User: The target is a response regulator transcription factor from Aneurinibacillus migulanus, possibly just one domain of it.

Target sequence: MSMYFNFSQYTVKYRSKILSLYPKEFILLHFLYLHQGQSFSREQLLDHVWKMESPSARTVDDYIYRLRKKFEK

Starting nanobody: QVQLQESGGGVVGPGGSLRLACAFSGRTSGIILLAWFRQTPGEERDFVAAIYEKTGMASYGDFVEGRFTITRDNAKNTVNLQMNFLKPEDTADYYCAALLDLGADSVRYYWGQGTQVTVSS

In silico complex, binder last:
């Protein structure tokens, strides 16, 4: 099942639904989509999605949780 | 702000090759990744490839199918796209882009002006 990313609006089309994402959610999701089937640690995700040393690993967990909830609808 | 300038576009026959270059300058300290996108008239921009600043990892859009290679030249402050085995479907304006971390969990893509690639028989 494919996702279609709109980089102007930060929206994703999946299963005939269009989801609006916050910018960091969009970037995280796109990274994970491009690398389907690979596992990444929190540190690896911070390295590819955040430039700054992460303010907390909890931030990554929050973004992952929010993405999962949006896609379970 | 970051400044981006593309070059290397042109006309080539099917199966041919082109090498695009993007010079970047200005405020570069917040760059997460450098990328190439493409766009045909009336369509949204499609992701082509990215190279991540911190790790050097490269990512490619599905349609690339191993035909393109993104590289970064740190000495010249350029990001390049080697395009091989070009098809008519690859005809588009190709845009260099930089994704910058603006702080406070804010990020933004900055775009160059584009360079036209035309693949015609």
């Amino acid at each position: 099942m494919s996702m279609y990313f709109n980089f102007s609006q930060y929206t994703v089309k999946y299963r005939s639904k269009i989801l609006s994402l916050y910018p960091k959610e969009f970037i995280l999701l796109h990274f994970l989509y491009l690398h389907q089937g690979q596992s990444f640690s929190r540190e690896q995700l911070l390295d590819h999605v955040w430039k700054m040393e992460s303010p907390s690993a909890r931030t990554v967990d929050d973004y992952i949780y929010r993405l999962r909830k949006k896609f379970e609808k | 702000q970051v400044q981006l300038q593309e070059s290397g576009g042109g006309v080539v026959g099917p199966g041919g090759s082109l090498r695009l270059a993007c010079a970047f300058s200005g405020r570069t300290s917040g760059i997460i990744l450098l990328a190439w996108f493409r766009q045909t008239p009336g369509e949204e921009r499609d992701f082509v490839a990215a190279i991540y600043e911190k790790t050097g990892m490269a990512s490619y859009g599905d349609f690339v199918e191993g035909r393109f290679t993104i590289t970064r030249d740190n000495a010249k402050n350029t990001v390049n796209l080697q395009m091989n085995f070009l098809k008519p479907e690859d005809t588009a304006d190709y845009y260099c882009a930089a994704l910058l971390d603006l702080g406070a969990d804010s990020v933004r893509y900055y775009w160059g002006q584009g360079t036209q690639v035309t693949v015609s028989s």

Where does the nanobody sit?

Advisor: On a mostly helical surface, where the target offers hydrophobic F7, I27, F31 and L34, histidines H30, H35 and H48, and lysines K24 and K51 near W50. Numbering is sequential along each chain, not by antibody convention. Every structure and change in binding here is computed, with no measurement to confirm it.

User: Take the binder swaps G30A, Y52S and K54A.

Advisor: G30 grazes target K51, Y52 rests on target F31 and H48, and K54 forms a salt bridge with target D47. The mutant comes out behind in the prediction and has no reliable pose. Losing the aromatic ring may contribute, but the swaps cannot be separated.

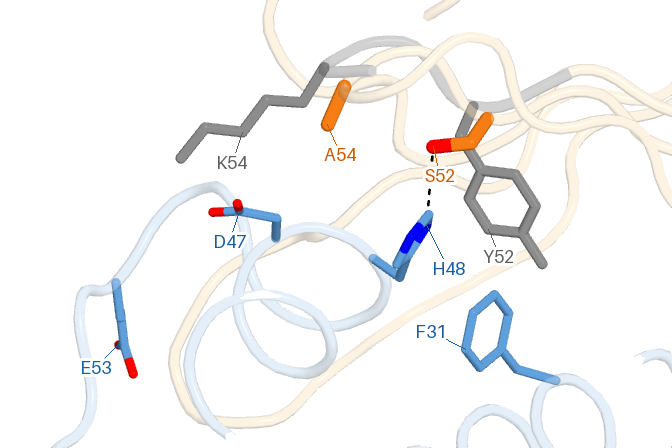
Binder K54A and Y52S near target F31, D47 and H48, with old side chains gray, new ones orange and target residues blue. These views use one predicted model apiece and draw its polar contacts as dashes; the discussion ignores those that don't recur across predictions.

User: What about E53D and D101S?

Advisor: Binder E53 has no steady partner, while D101 pairs with target K24 and contacts K51. This mutant outperforms in silico, becoming the incumbent, the design that further swaps build on. The pose shifts: D53 bridges to target K51, S101 hydrogen-bonds to target K24 and the W50 backbone, and binder Y52 reaches target H30. The shorter side chains may fit the lysines better.

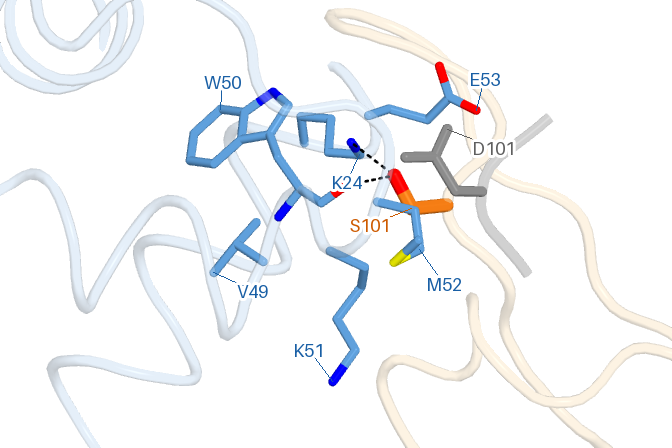
Binder D101S among target K24, W50 and K51.

User: And K54M with Y109F?

Advisor: K54 lies against target D47 and H48, pairing with D47 but close to positive K51. Y109 hydrogen-bonds to the target's F7 backbone. The prediction is about level, so the incumbent stays. M54 keeps the packing and F109 loses the bond, suggesting neither polar link is essential.

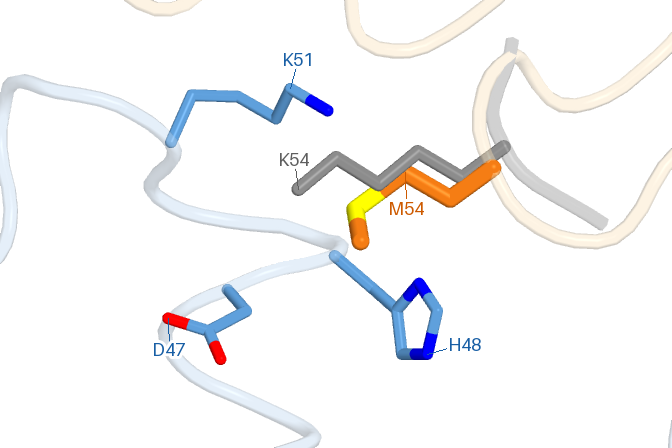
Binder K54M beside target D47, H48 and K51.

User: How do L33E, Y52H and K54R fare?

Advisor: L33 skims target F7 and I27, Y52 nestles against target H30, F31 and L34 with hydrogen bonds, and K54 pairs with target D47. The mutant is far inferior by the score, with no dependable pose. Histidine may not replace tyrosine's reach, and glutamate may suit hydrophobic surroundings poorly.

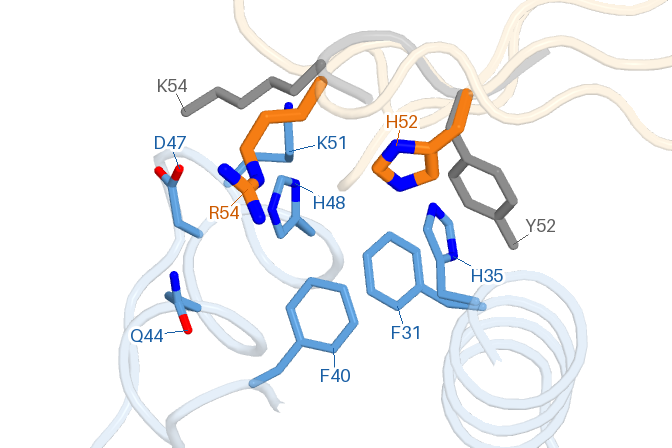
Binder Y52H and K54R, overlaid on the incumbent's pose near target F31, D47 and H48.

User: What of S101D, G103S and S106T?

Advisor: S101 hydrogen-bonds to target K24 and W50. G103's backbone also bonds to that lysine, which S106 brushes. The mutant is expected to be a weaker binder. D101 regains its salt bridge, but other binder residues lose contacts with target V49, K51 and P55, perhaps outweighing it.

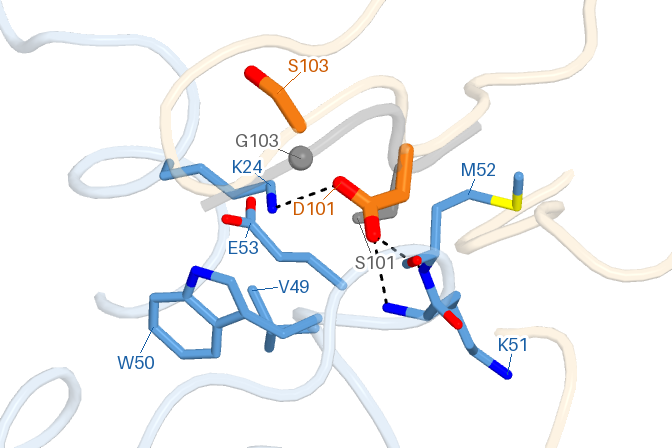
Binder S101D and G103S near target K24, W50 and K51.

User: Consider A58Y and S59L.

Advisor: Both original residues touch target L34, A58 only faintly, and S59 hydrogen-bonds to target H30. The mutant falls far behind in the prediction and cannot be placed confidently. Leucine cannot make that bond, and the added bulk may crowd the interface.

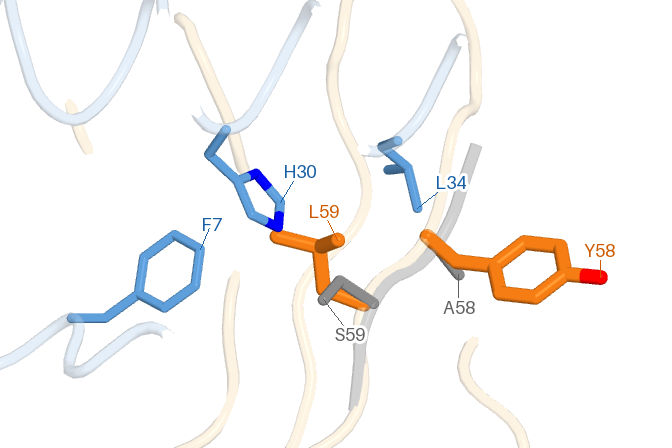
Binder S59L and A58Y, overlaid on the incumbent's pose beside target F7, H30 and L34.

User: And G30S, M57G and A104I?

Advisor: G30 grazes target K51, and M57 leans on target L34 and H35. A104 touches target P55 while its backbone bonds to target W50 and Y63. Superior by the score, this mutant becomes the incumbent. I104 keeps those contacts, S30 and G57 touch only lightly, and binder R27 gains a salt bridge with target E53. Isoleucine may cover P55 better, though no swap is isolated.

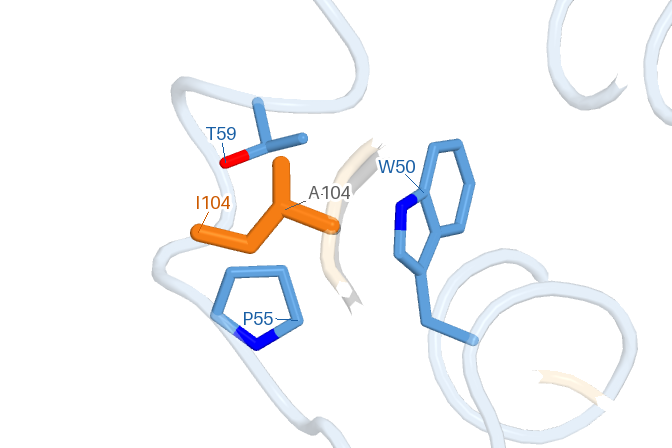
Binder A104I beside target W50, P55 and T59.

User: What happens with I31T and S101N?

Advisor: I31's backbone bonds to target K51, and S101 links target K24 and W50. The mutant underperforms heavily in silico. Both new residues keep those bonds, yet salt bridges to target E53 and K51 vanish, along with packing on V49. Subtle loop displacement could be responsible.

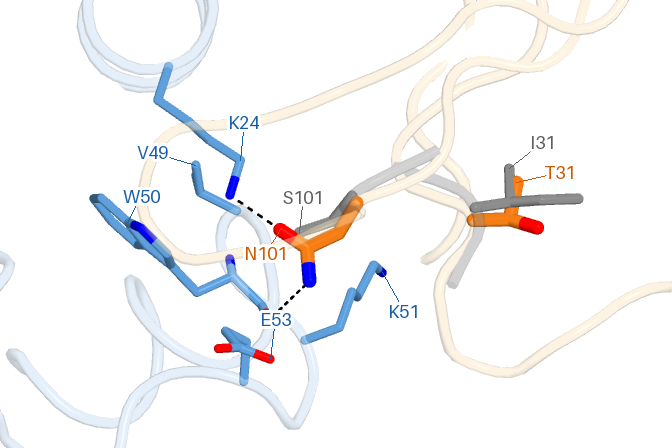
Binder S101N and I31T near target K24, W50 and K51.

User: How about T55E, S59Y and L99W?

Advisor: T55 contacts target F31 and hydrogen-bonds to H35, S59 bonds to target H30, and L99 covers target I27. A much weaker binder is expected. Y59 and W99 both reach target F7, but E55 loses its hold on H35 and W99 leaves I27. The larger residues may displace more useful contacts.

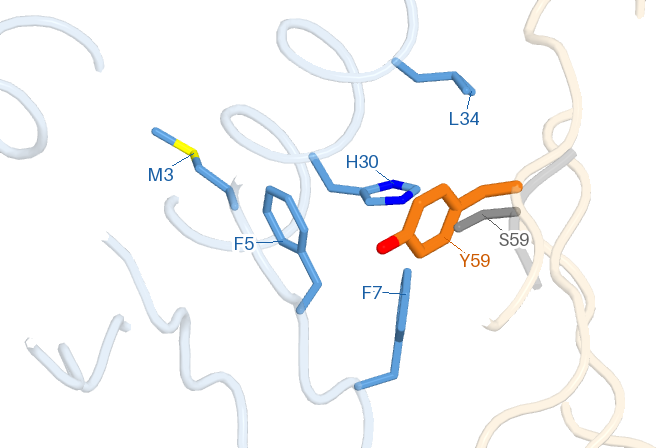
Binder S59Y beside target F7, H30 and L34.

User: And D105I with Y109R?

Advisor: D105 hydrogen-bonds to target Y63, and Y109 to the target's F7 backbone. The mutant is inferior by the score. R109 keeps its bond and adds one to target Y10, but isoleucine cannot bond to Y63, and binder R27 loses its bridge. Those losses plausibly dominate.

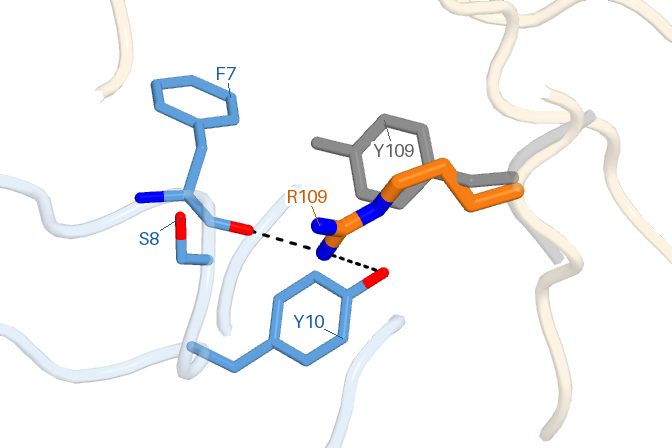
Binder Y109R near target F7, S8 and Y10.

User: What do S59Q and R108E do?

Advisor: S59 hydrogen-bonds to target H30, while R108 has no lasting contact. The mutant comes out ahead in the prediction and is the new incumbent. Q59 retains the bond and adds packing against target F7 and H30, although binder K54 loses target D47. Glutamine's reach may help, as may E108's negative charge, despite its lack of contact.

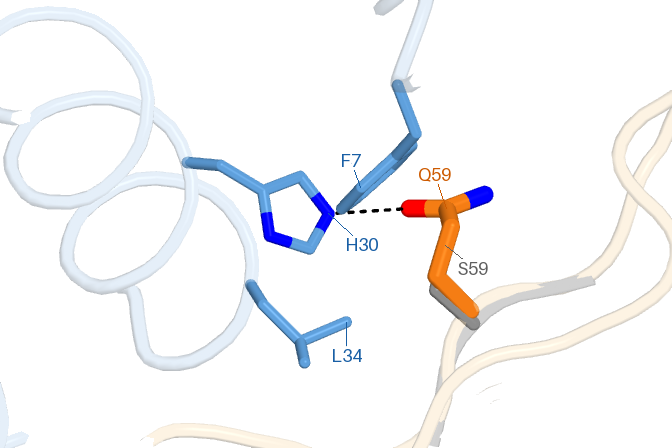
Binder S59Q beside target F7, H30 and L34.

User: Take I31Q, S101E and D105W.

Advisor: I31's backbone bonds to target K51, S101 to target K24 and W50, and D105 to target Y63. This mutant greatly underperforms in silico. E101 pairs with K24, but Q31 loses the backbone bond and W105 trades its hydrogen bond for packing. Bulk probably disturbs the loops' fit.

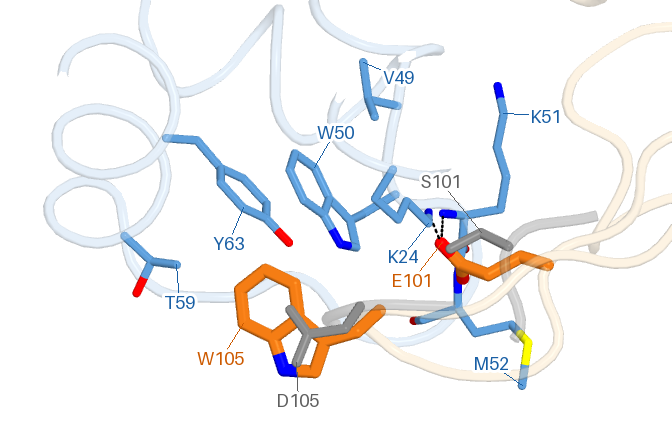
Binder S101E and D105W near target K24, W50 and Y63.

User: What about I31E and A58W?

Advisor: I31 holds target K51 through its backbone, and A58 skims target L34. The mutant is expected to bind more weakly. Both contacts persist, while binder R27's bridge and Y52's bond to target F31 disappear. The local contacts do not explain why.

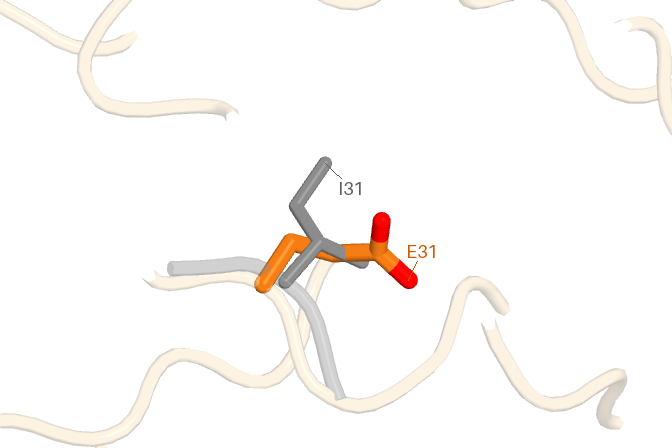
Binder I31E, with no target residue close enough to draw.

User: And S101G with D105A?

Advisor: These side chains hydrogen-bond to the target, S101 to K24 and W50, D105 to Y63. The prediction puts the mutant far behind. G101 hardly makes contact, and A105 bonds only through its backbone, to K24. Removing both polar groups likely costs too much.

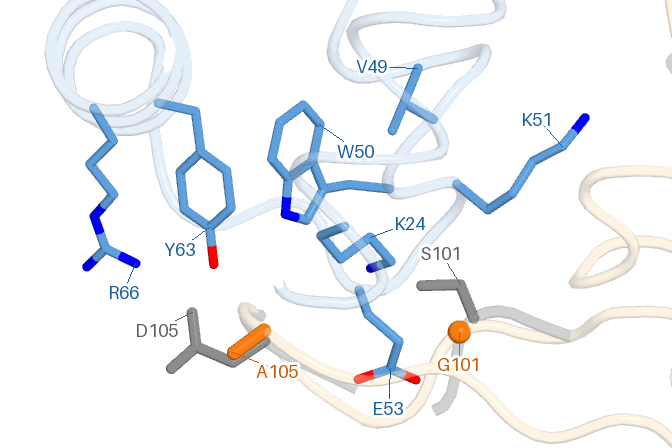
Binder S101G and D105A near target K24, W50 and Y63.

User: How do D53E and I104A compare?

Advisor: D53 pairs with target K51, and I104 rests on target P55. Restoring the starting residues underperforms in silico. Binder E53 loses the bridge, and A104 keeps its backbone bonds but not the packing. Either loss could matter.

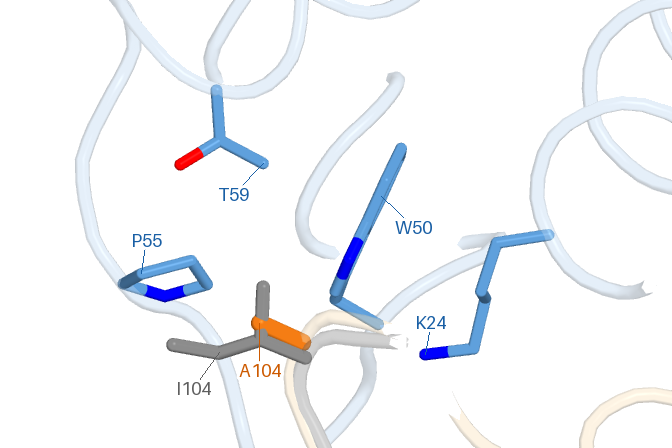
Binder I104A beside target W50, P55 and T59.

User: Consider G57F and G103Q.

Advisor: G57 brushes target L34 and H35, and G103's backbone bonds to target K24. By the score, the mutant is far inferior. F57 adds packing and Q103 keeps the bond, but binder I104 and D105 both release target Y63. The loops may need glycine's compactness or flexibility.

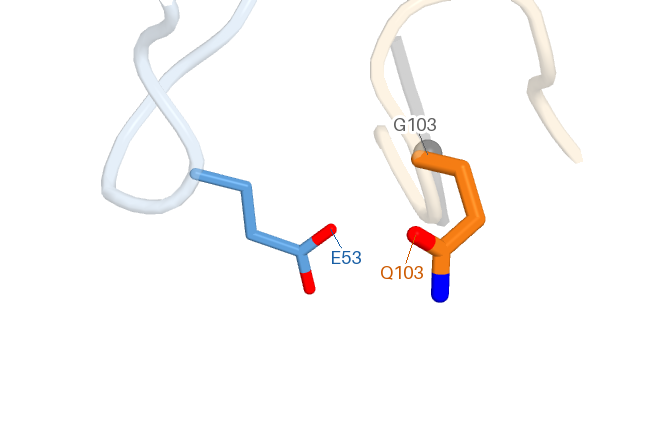
Binder G103Q near target E53.

User: And Y52K with Y109H?

Advisor: Y52 sits against target H30, F31 and L34, while Y109 bonds to the target's F7 backbone. The mutant is expected to be a far weaker binder, and no trustworthy pose emerges. Every mutant replacing Y52 shares that result, which implicates the tyrosine without isolating it.

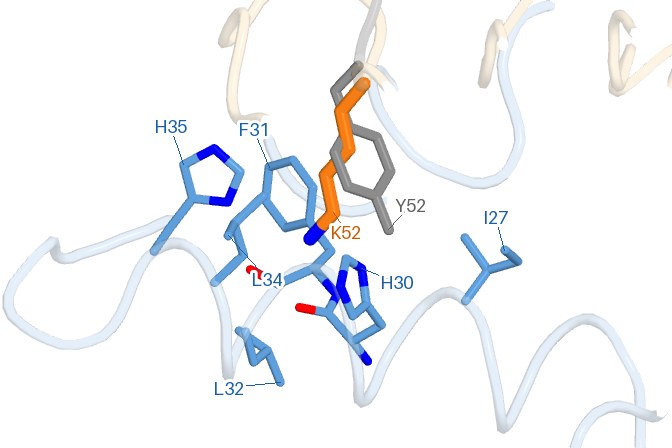
Binder Y52K, overlaid on the incumbent's pose near target H30, F31 and L34.

User: Which design leads overall?

Advisor: The one carrying G30S, E53D, M57G, S59Q, D101S, A104I and R108E. It comes out far ahead of the start in the prediction, with a confidently modelled interface.

Its sequence: QVQLQESGGGVVGPGGSLRLACAFSGRTSSIILLAWFRQTPGEERDFVAAIYDKTGGAQYGDFVEGRFTITRDNAKNTVNLQMNFLKPEDTADYYCAALLSLGIDSVEYYWGQGTQVTVSS

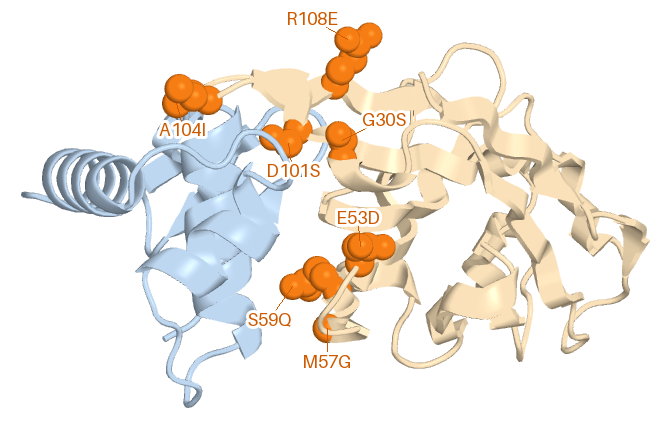
The whole complex, with the target pale blue, the binder pale orange and side chains changed from the start as orange spheres.

User: What does this target want from a binder?

Advisor: In CDR2, the predictions favor tyrosine at 52 against target H30, F31 and L34, aspartate at 53 for target K51, threonine at 55 for target H35, and glutamine at 59 for target F7 and H30.

In CDR3, they favor leucine at 99 on target I27, a small hydrogen-bonding serine at 101 by target K24 and W50, isoleucine at 104 on target P55, and aspartate at 105 for target Y63. In CDR1, they favor preserving R27's bridge to target E53 and I31's backbone bond to target K51.

They disfavor replacing binder Y52, enlarging or removing the side chain at 101, and adding bulk at 57, 58 or 103. Because the swaps come in groups, these preferences are inferences, but an extra salt bridge or aromatic contact seems a poor trade for disturbing the surrounding fit.